# Mutations in a minibinder against a Paraburkholderia HPr protein

An exposed β-sheet poses a chemical problem: a binder must cover its nonpolar side chains while accommodating the charges and backbone groups around them. The site on this target, an HPr family phosphocarrier protein from Paraburkholderia, placed valines and phenylalanines beside glutamates and arginines.

Target sequence: MVVMEGWVEVDRRWGRPGYEPTTVACIASGFVSEIVCFANGRFVNGKDAMSVMSLRVRPGTEVRIVATGPDEAAAVQAVCEVLGPQRAAADVYRQTC

Starting minibinder, 88 residues: DNVRKIVIEIFDEGGSGKISPEEENELKNRAAELLRQLKADASYEEIERVKQRIISFIESRGYDVAALIRRRDGEYSLYLYLQKRPSQ

Folding the sequences together gives this model.
Amino acid sequence: MVVMEGWVEVDRRWGRPGYEPTTVACIASGFVSEIVCFANGRFVNGKDAMSVMSLRVRPGTEVRIVATGPDEAAAVQAVCEVLGPQRAAADVYRQTC
Amino acid sequence: DNVRKIVIEIFDEGGSGKISPEEENELKNRAAELLRQLKADASYEEIERVKQRIISFIESRGYDVAALIRRRDGEYSLYLYLQKRPSQ
Repeated sequence: MVVMEGWVEVDRRWGRPGYEPTTVACIASGFVSEIVCFANGRFVNGKDAMSVMSLRVRPGTEVRIVATGPDEAAAVQAVCEVLGPQRAAADVYRQTC
Repeated sequence: DNVRKIVIEIFDEGGSGKISPEEENELKNRAAELLRQLKADASYEEIERVKQRIISFIESRGYDVAALIRRRDGEYSLYLYLQKRPSQ
């Protein structure tokens, strides 16, 4: 019922090679699931690097990742790893219990 | 009826861009009509086609939209993430 989601606070690696909007889009594009990224009061297709860039994410920004599809859990995990330490699965679980 | 639920989340920047209850009901009702076209065993292509029709409708009402459809036990849930477009 509930979509697969993850919450991450962007860490200080963001902006370095391998931790940029293109990295997010590249990793997201490897999944079948649809992926939406939410930050700064906006949402974008997580598979489009320009769209991800438009979120203007910085270290400390709270990002919500939502995915739906056959590989949705792996997609959320992989995208969050580019952004920062993912909140424990218990956070998602706790909100729905 | 193969529609389990429709959830709408509104993103606005000013706090004055609220969606009226009448508008919300209209969006949900029309989205539900379109979603009901899907049979419990609809193909991925059929689901995508219906999703695009829902998106086109929502966009025609002046919103940027992301739409996600989840199927479980032959029933569909729709999640709509809307942002009001700036006026010209």

All structures and outcomes described here were computed rather than measured.

## The strands and loop facing target Phe43

Round 1 introduced L82M, which was predicted to bind about as well as the starting design. Both leucine and methionine at this position in the binder's third strand only grazed target Phe43. The mutation was not kept.

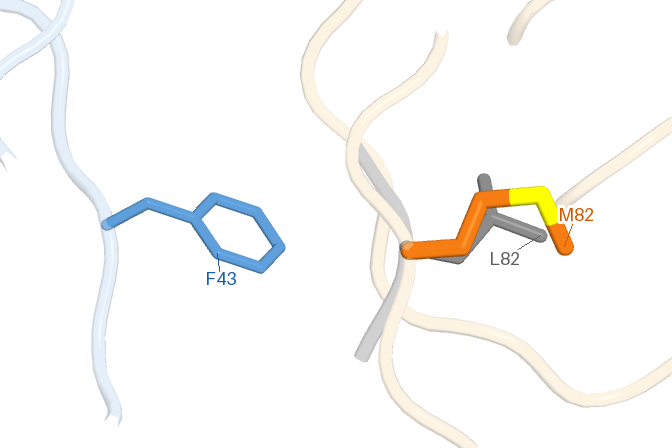
L82M beside target Phe43, with the old side chain gray, the new one orange and target residues blue. Each close-up shows one of several predicted models, with close polar atoms joined by dashes; the discussion ignores those that don't recur across predictions.

Following E13Q+I69L in round 2, predicted affinity was maintained. In a binder loop, Gln13 rested against target Gly41, whereas Glu13 had brushed target Arg42. Binder residue 69, in the second strand, stayed at the margin of target Thr68. Neither mutation was kept.

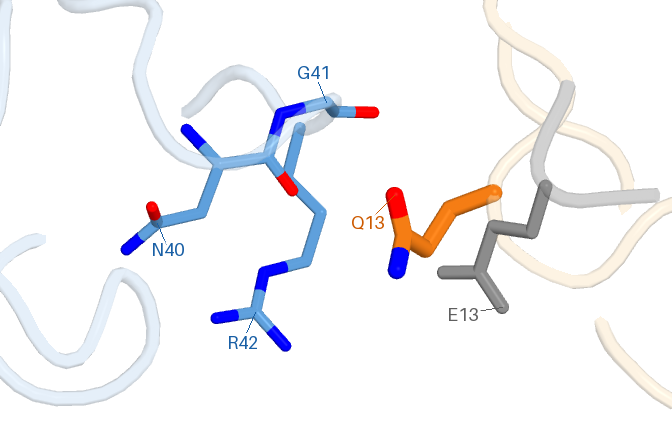
E13Q with target Asn40, Gly41 and Arg42.

In the presence of D64K+L82V in round 3, modelled binding appeared enhanced. The binder's second-strand Asp64 had scarcely reached target Phe43, but Lys64 lay against it and hydrogen-bonded to its backbone. Binder Val82 remained as peripheral as the leucine. Lysine's long aliphatic stem and terminal amine plausibly suited a ring with backbone exposed nearby, although this round did not separate the mutations. Both were carried forward.

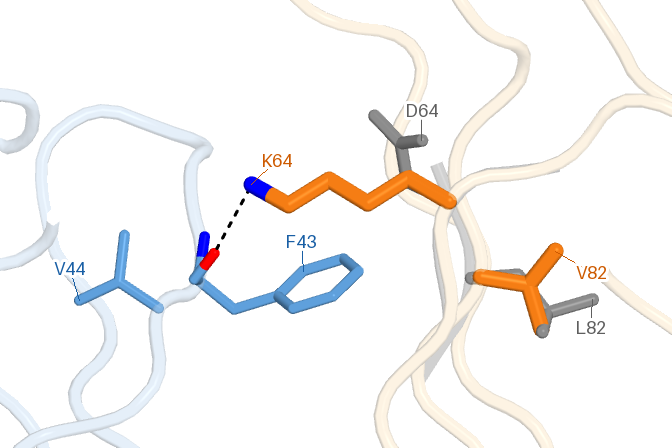
D64K+L82V with target Phe43 and Val44.

Once Q83R was introduced in round 4, the predicted interaction weakened. Glutamine and arginine at this third-strand position both packed against target Phe43, so the contacts did not explain the loss. The binder kept Gln83.

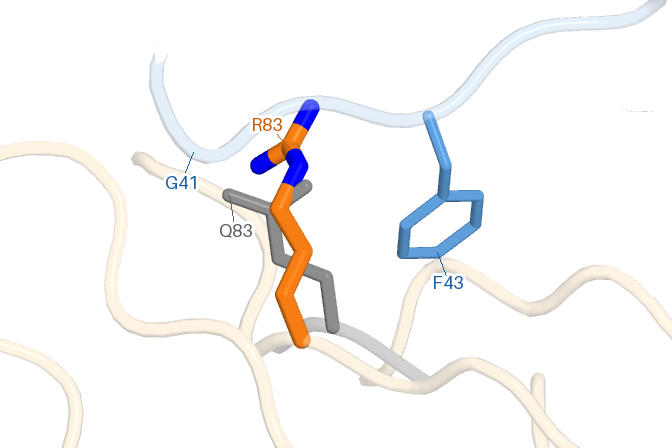
Q83R with target Gly41 and Phe43.

## The target's N-terminus and sheet face

With Y79W in round 5, computed affinity held. The binder's third-strand Tyr79 had contacted target Val3 and hydrogen-bonded to the backbone of target Val2. Tryptophan lost that bond but covered target Met1, Val2 and Val3, while binder Arg70 and Arg72 also reached that methionine. Broader packing may have offset the missing bond. Tyrosine was retained.

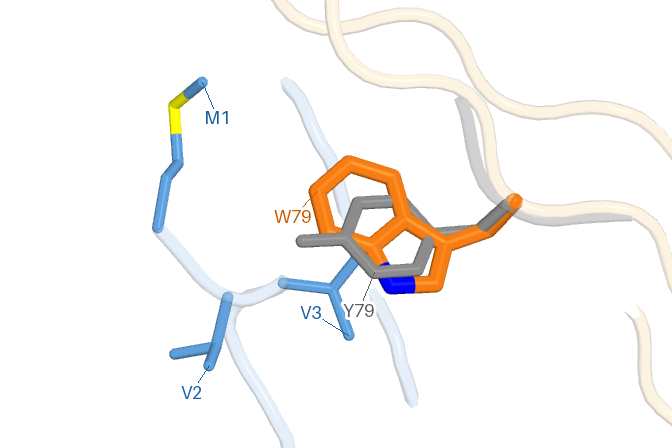
Y79W with target Met1, Val2 and Val3.

With E13L+K64M in round 6, the binder was predicted to rank far below the best design so far. The variant could not be placed reliably on the target and was discarded. Methionine lacks lysine's amine for bonding to the backbone of target Phe43, but the loop mutation near target Gly41 may also have contributed.

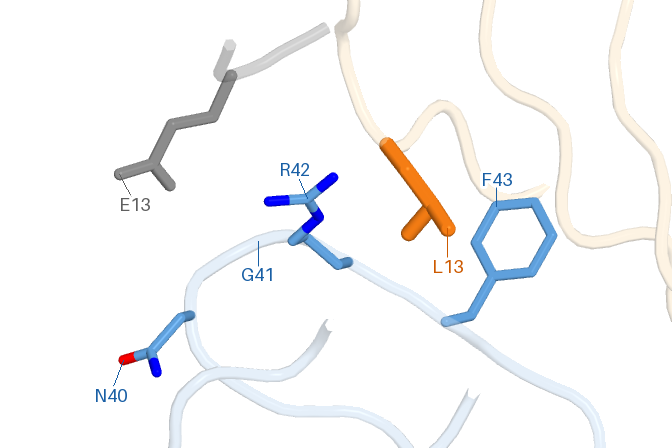
E13L, laid onto the earlier design's pose, with target Asn40, Gly41, Arg42 and Phe43.

Versus the best design so far, the K64G variant of round 7 was predicted to be the weaker binder. Glycine gave up the hydrogen bond to target Phe43 and nearly all contact with it. This single mutation supported a role for the side chain of binder Lys64, which stayed.

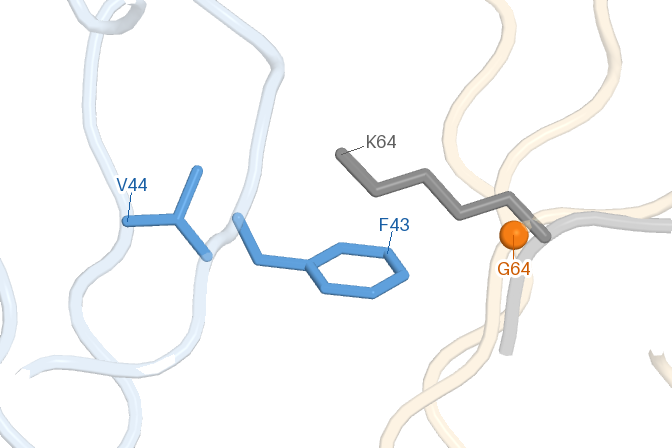
K64G with target Phe43 and Val44.

Following A66F+A67H in round 8, predicted affinity decreased sharply. In the binder's second strand, Ala66 had sat against target Phe43, and Ala67 had skimmed target Glu34. No dependable arrangement emerged for the variant. Larger side chains may have crowded a close approach or disturbed the binder's fold, and both mutations were dropped.

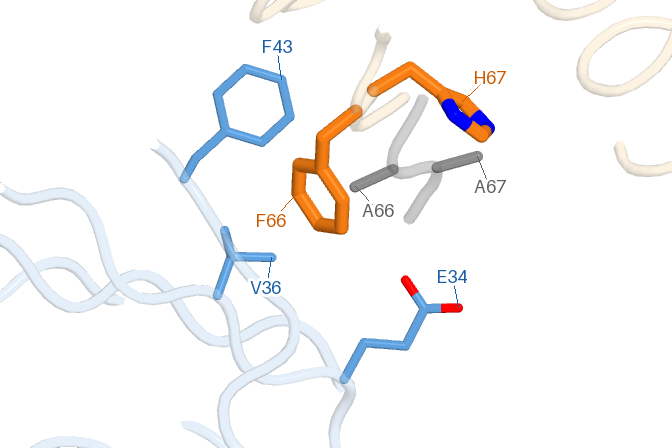
A66F+A67H with target Glu34, Val36 and Phe43.

In the presence of Y81L in round 9, modelled binding appeared diminished. The binder's third-strand Tyr81 had packed against target Phe38 and Phe43, whereas leucine met target Val36 and Phe43. Losing target Phe38 may have outweighed the new contacts that binder Arg70 and Ser77 made with the target's N-terminus. Leucine was not adopted.

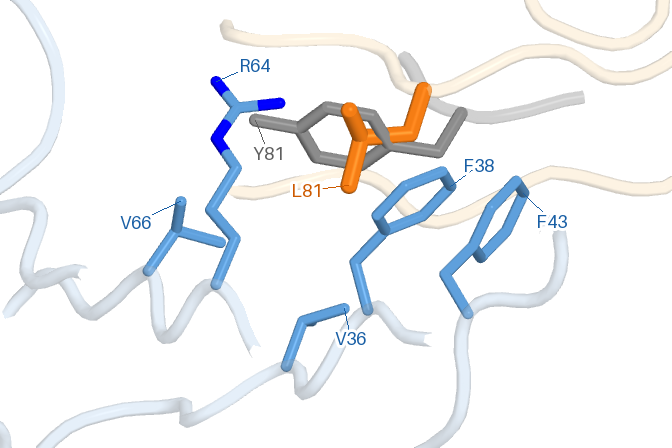
Y81L with target Val36, Phe38, Phe43, Arg64 and Val66.

Once F11L+L68D was introduced in round 10, the predicted interaction weakened greatly, and the binder's placement became uncertain. Its loop residue Phe11 had covered target Phe38, Gly41 and Phe43, and its second-strand Leu68 had covered target Glu34, Val36 and Thr68. Removing the ring, putting a carboxylate beside target Glu34, or both could account for the result. The pair was discarded.

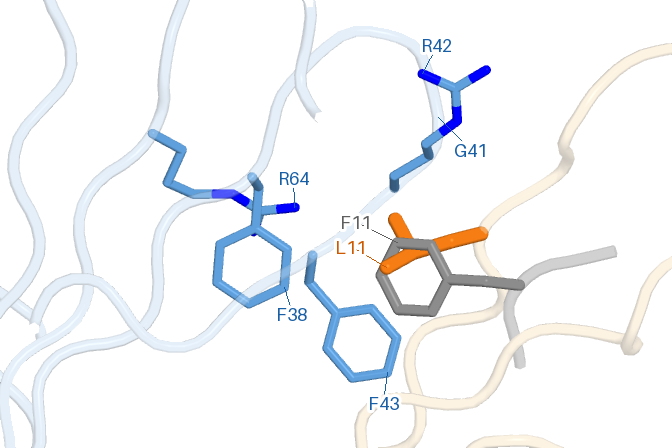
F11L with target Phe38, Gly41, Arg42, Phe43 and Arg64.

## The strand contacts around target Glu34 and Phe38

As a result of I69T in round 11, computed affinity increased. Binder Ile69 had hardly touched target Thr68, whereas Thr69 formed a backbone hydrogen bond to it. The smaller, polar, still β-branched side chain may have let the strand settle closer. Elsewhere, binder Glu13 took over the salt bridge to target Arg64 from binder Glu9, and the packing against target Phe38 and Phe43 from binder Phe11, so the gain need not have been local. I69T was carried forward.

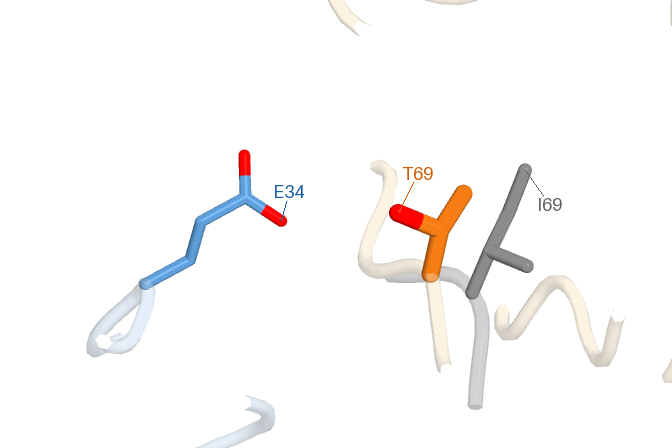
I69T with target Glu34.

With Y81I in round 12, the binder was predicted to rank above the best design so far. Binder Tyr81 had by then been contacting target Phe38 and Val66; isoleucine contacted target Val36, Phe38 and Phe43, and the pose shifted. Binder Glu9 regained target Arg64, and binder Phe11 gained target Phe38 and Gly41, while binder Glu13 lost its recent contacts. Unlike leucine, isoleucine reached both target phenylalanines, suggesting that shape mattered, although leucine had been tested without I69T. Y81I was carried forward.

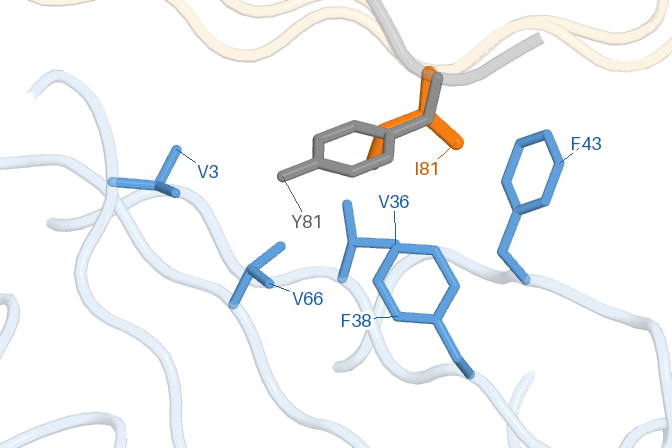
Y81I with target Val3, Val36, Phe38, Phe43 and Val66.

## The second strand opposite target Thr68

The R70K variant of round 13 was predicted to bind more weakly than the best design so far. Binder Arg70 had hydrogen-bonded to target Thr68 and to the backbone of target Met1 and Val2, and had formed a salt bridge with target Glu72. Lysine kept only the salt bridge, and binder Leu68 lost contact with target Ala67. The guanidinium group's spread of donors apparently offered more than charge alone. Arginine stayed.

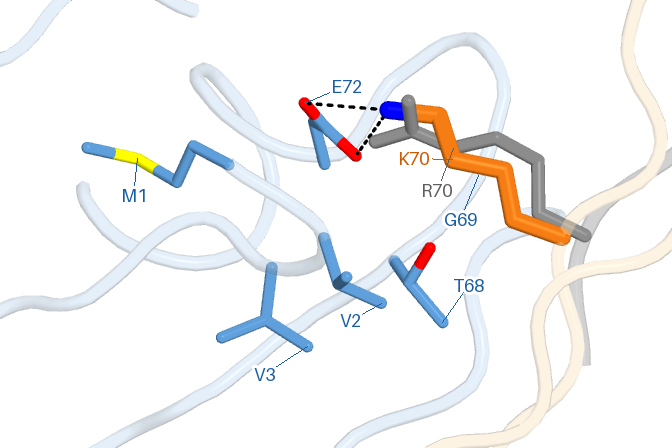
R70K with target Met1, Val2, Val3, Thr68, Gly69 and Glu72.

Following F11L+L68V in round 14, predicted affinity fell steeply, and no trustworthy complex was obtained. Binder Phe11 had spanned target Phe38, Gly41, Arg42 and Phe43, and binder Leu68 had spanned target Glu34, Val36, Ala67 and Thr68. Both replacements were nonpolar but smaller, pointing to lost packing, though neither was isolated. The pair was dropped.

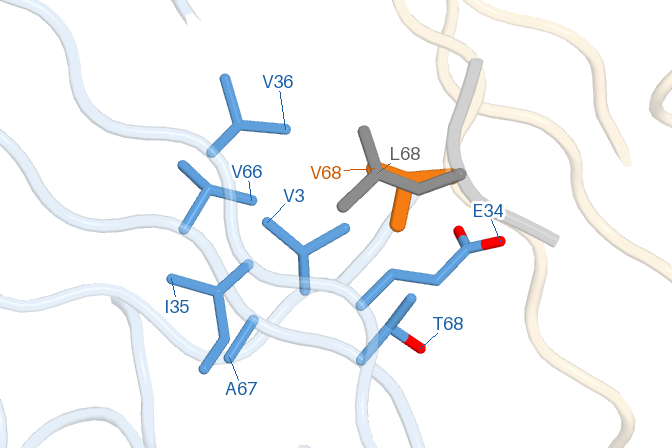
L68V with target Val3, Glu34, Ile35, Val36, Val66, Ala67 and Thr68.

## The binder's first helix and third strand

In the presence of E24F in round 15, modelled binding appeared unaffected. Neither residue at this first-helix position contacted the target consistently. Binder Gln83 lost its hydrogen bond to the backbone of target Gly41 without evident cost. The mutation was not kept.

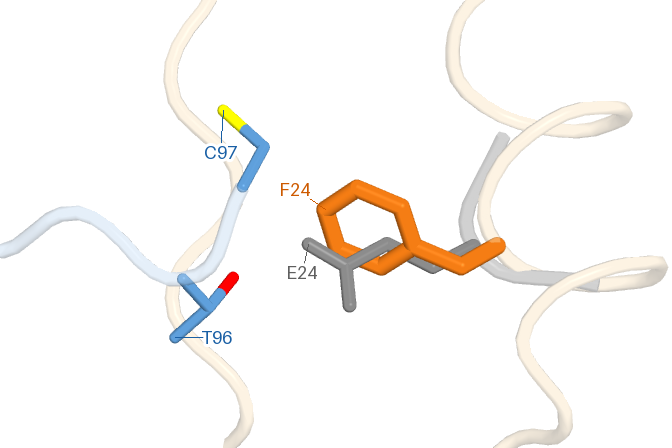
E24F, with the old binder laid onto the new pose, near target Thr96 and Cys97.

Once V82L was introduced in round 16, the predicted interaction persisted essentially unaltered. The restored leucine brushed target Phe43, whereas valine had made no lasting contact, and binder Gln83 again lost its bond to target Gly41. This neutral reversal suggested that D64K had supplied the gain in round 3. Valine remained.

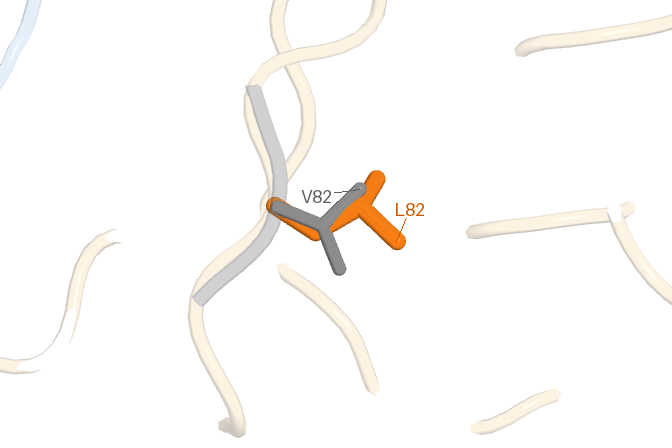
V82L, with no target residue close enough to be drawn.

## The second strand beside target Glu34

As a result of L68E in round 17, computed affinity decreased greatly. The packing of binder Leu68 against target Glu34, Val36, Ala67 and Thr68 gave way to an uncertain binding mode. A carboxylate was probably ill suited to a partly nonpolar patch that already bore a negative charge. Leucine was retained.

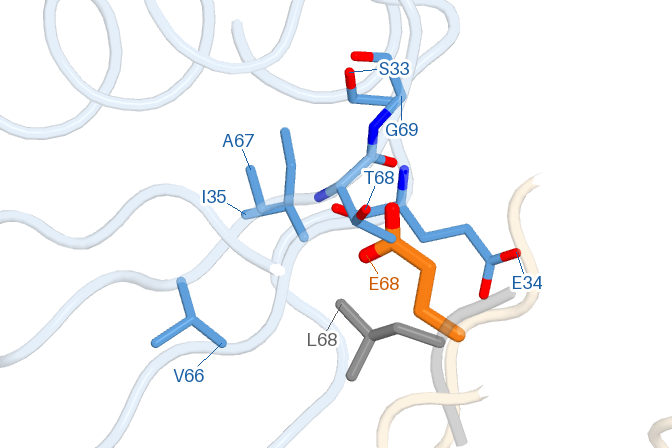
L68E, laid onto the earlier design's pose, with target residues including Glu34, Ala67 and Thr68.

With A67R in round 18, the binder was predicted to rank far below the best design so far. Arginine, like alanine, only grazed target Glu34, but binder Lys51 lost its salt bridge to that residue, and binder Tyr79 lost its packing against target Val2. New contacts joined binder Ile6 and Lys28 to target Cys97, and binder Ser77 to target Met1. The bulky side chain may have disturbed the interface indirectly, and it was not kept.

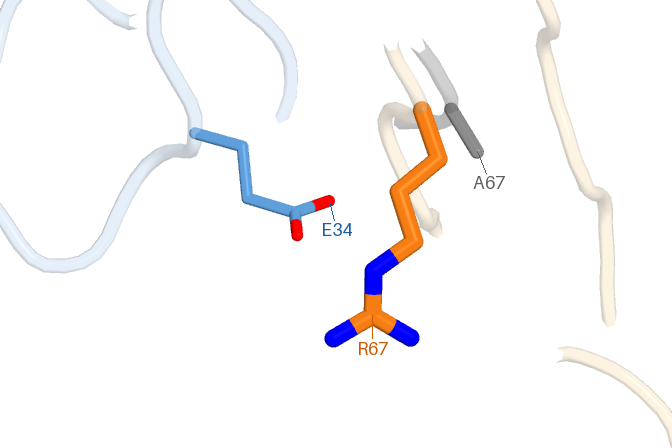
A67R with target Glu34.

## The whole interface

The best design overall carried D64K+I69T+Y81I+L82V. It was predicted to bind far better than the starting design, and its interface was modelled with confidence.

Final sequence: DNVRKIVIEIFDEGGSGKISPEEENELKNRAAELLRQLKADASYEEIERVKQRIISFIESRGYKVAALTRRRDGEYSLYLIVQKRPSQ

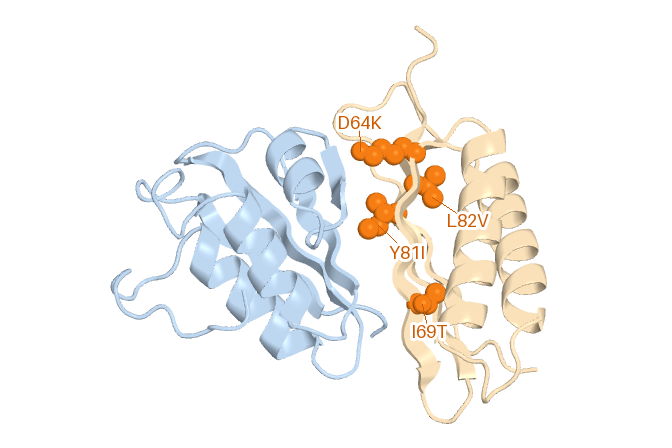
The final complex, with the target pale blue, the binder pale orange and side chains differing from the start as orange spheres.

The predictions favored well-fitted nonpolar cover for the target's sheet: binder Leu68 over target Val36 and its neighbors, Ile81 against target Phe38 and Phe43, and probably the ring of Phe11, which was never mutated alone. Around that cover they favored hydrogen bonding, from binder Lys64 to the backbone of target Phe43, from Arg70 to the target's N-terminus and Glu72, and from Thr69, which in the final model bonded to target Glu34. Salt bridges from binder Glu9 to target Arg64 and binder Lys51 to target Glu34 were present but not tested directly. The predictions disfavored an acid at binder position 68, bulk at 67 and perhaps 66, leucine at 81, arginine at 83, and loss of hydrogen-bond donors at 64 or 70.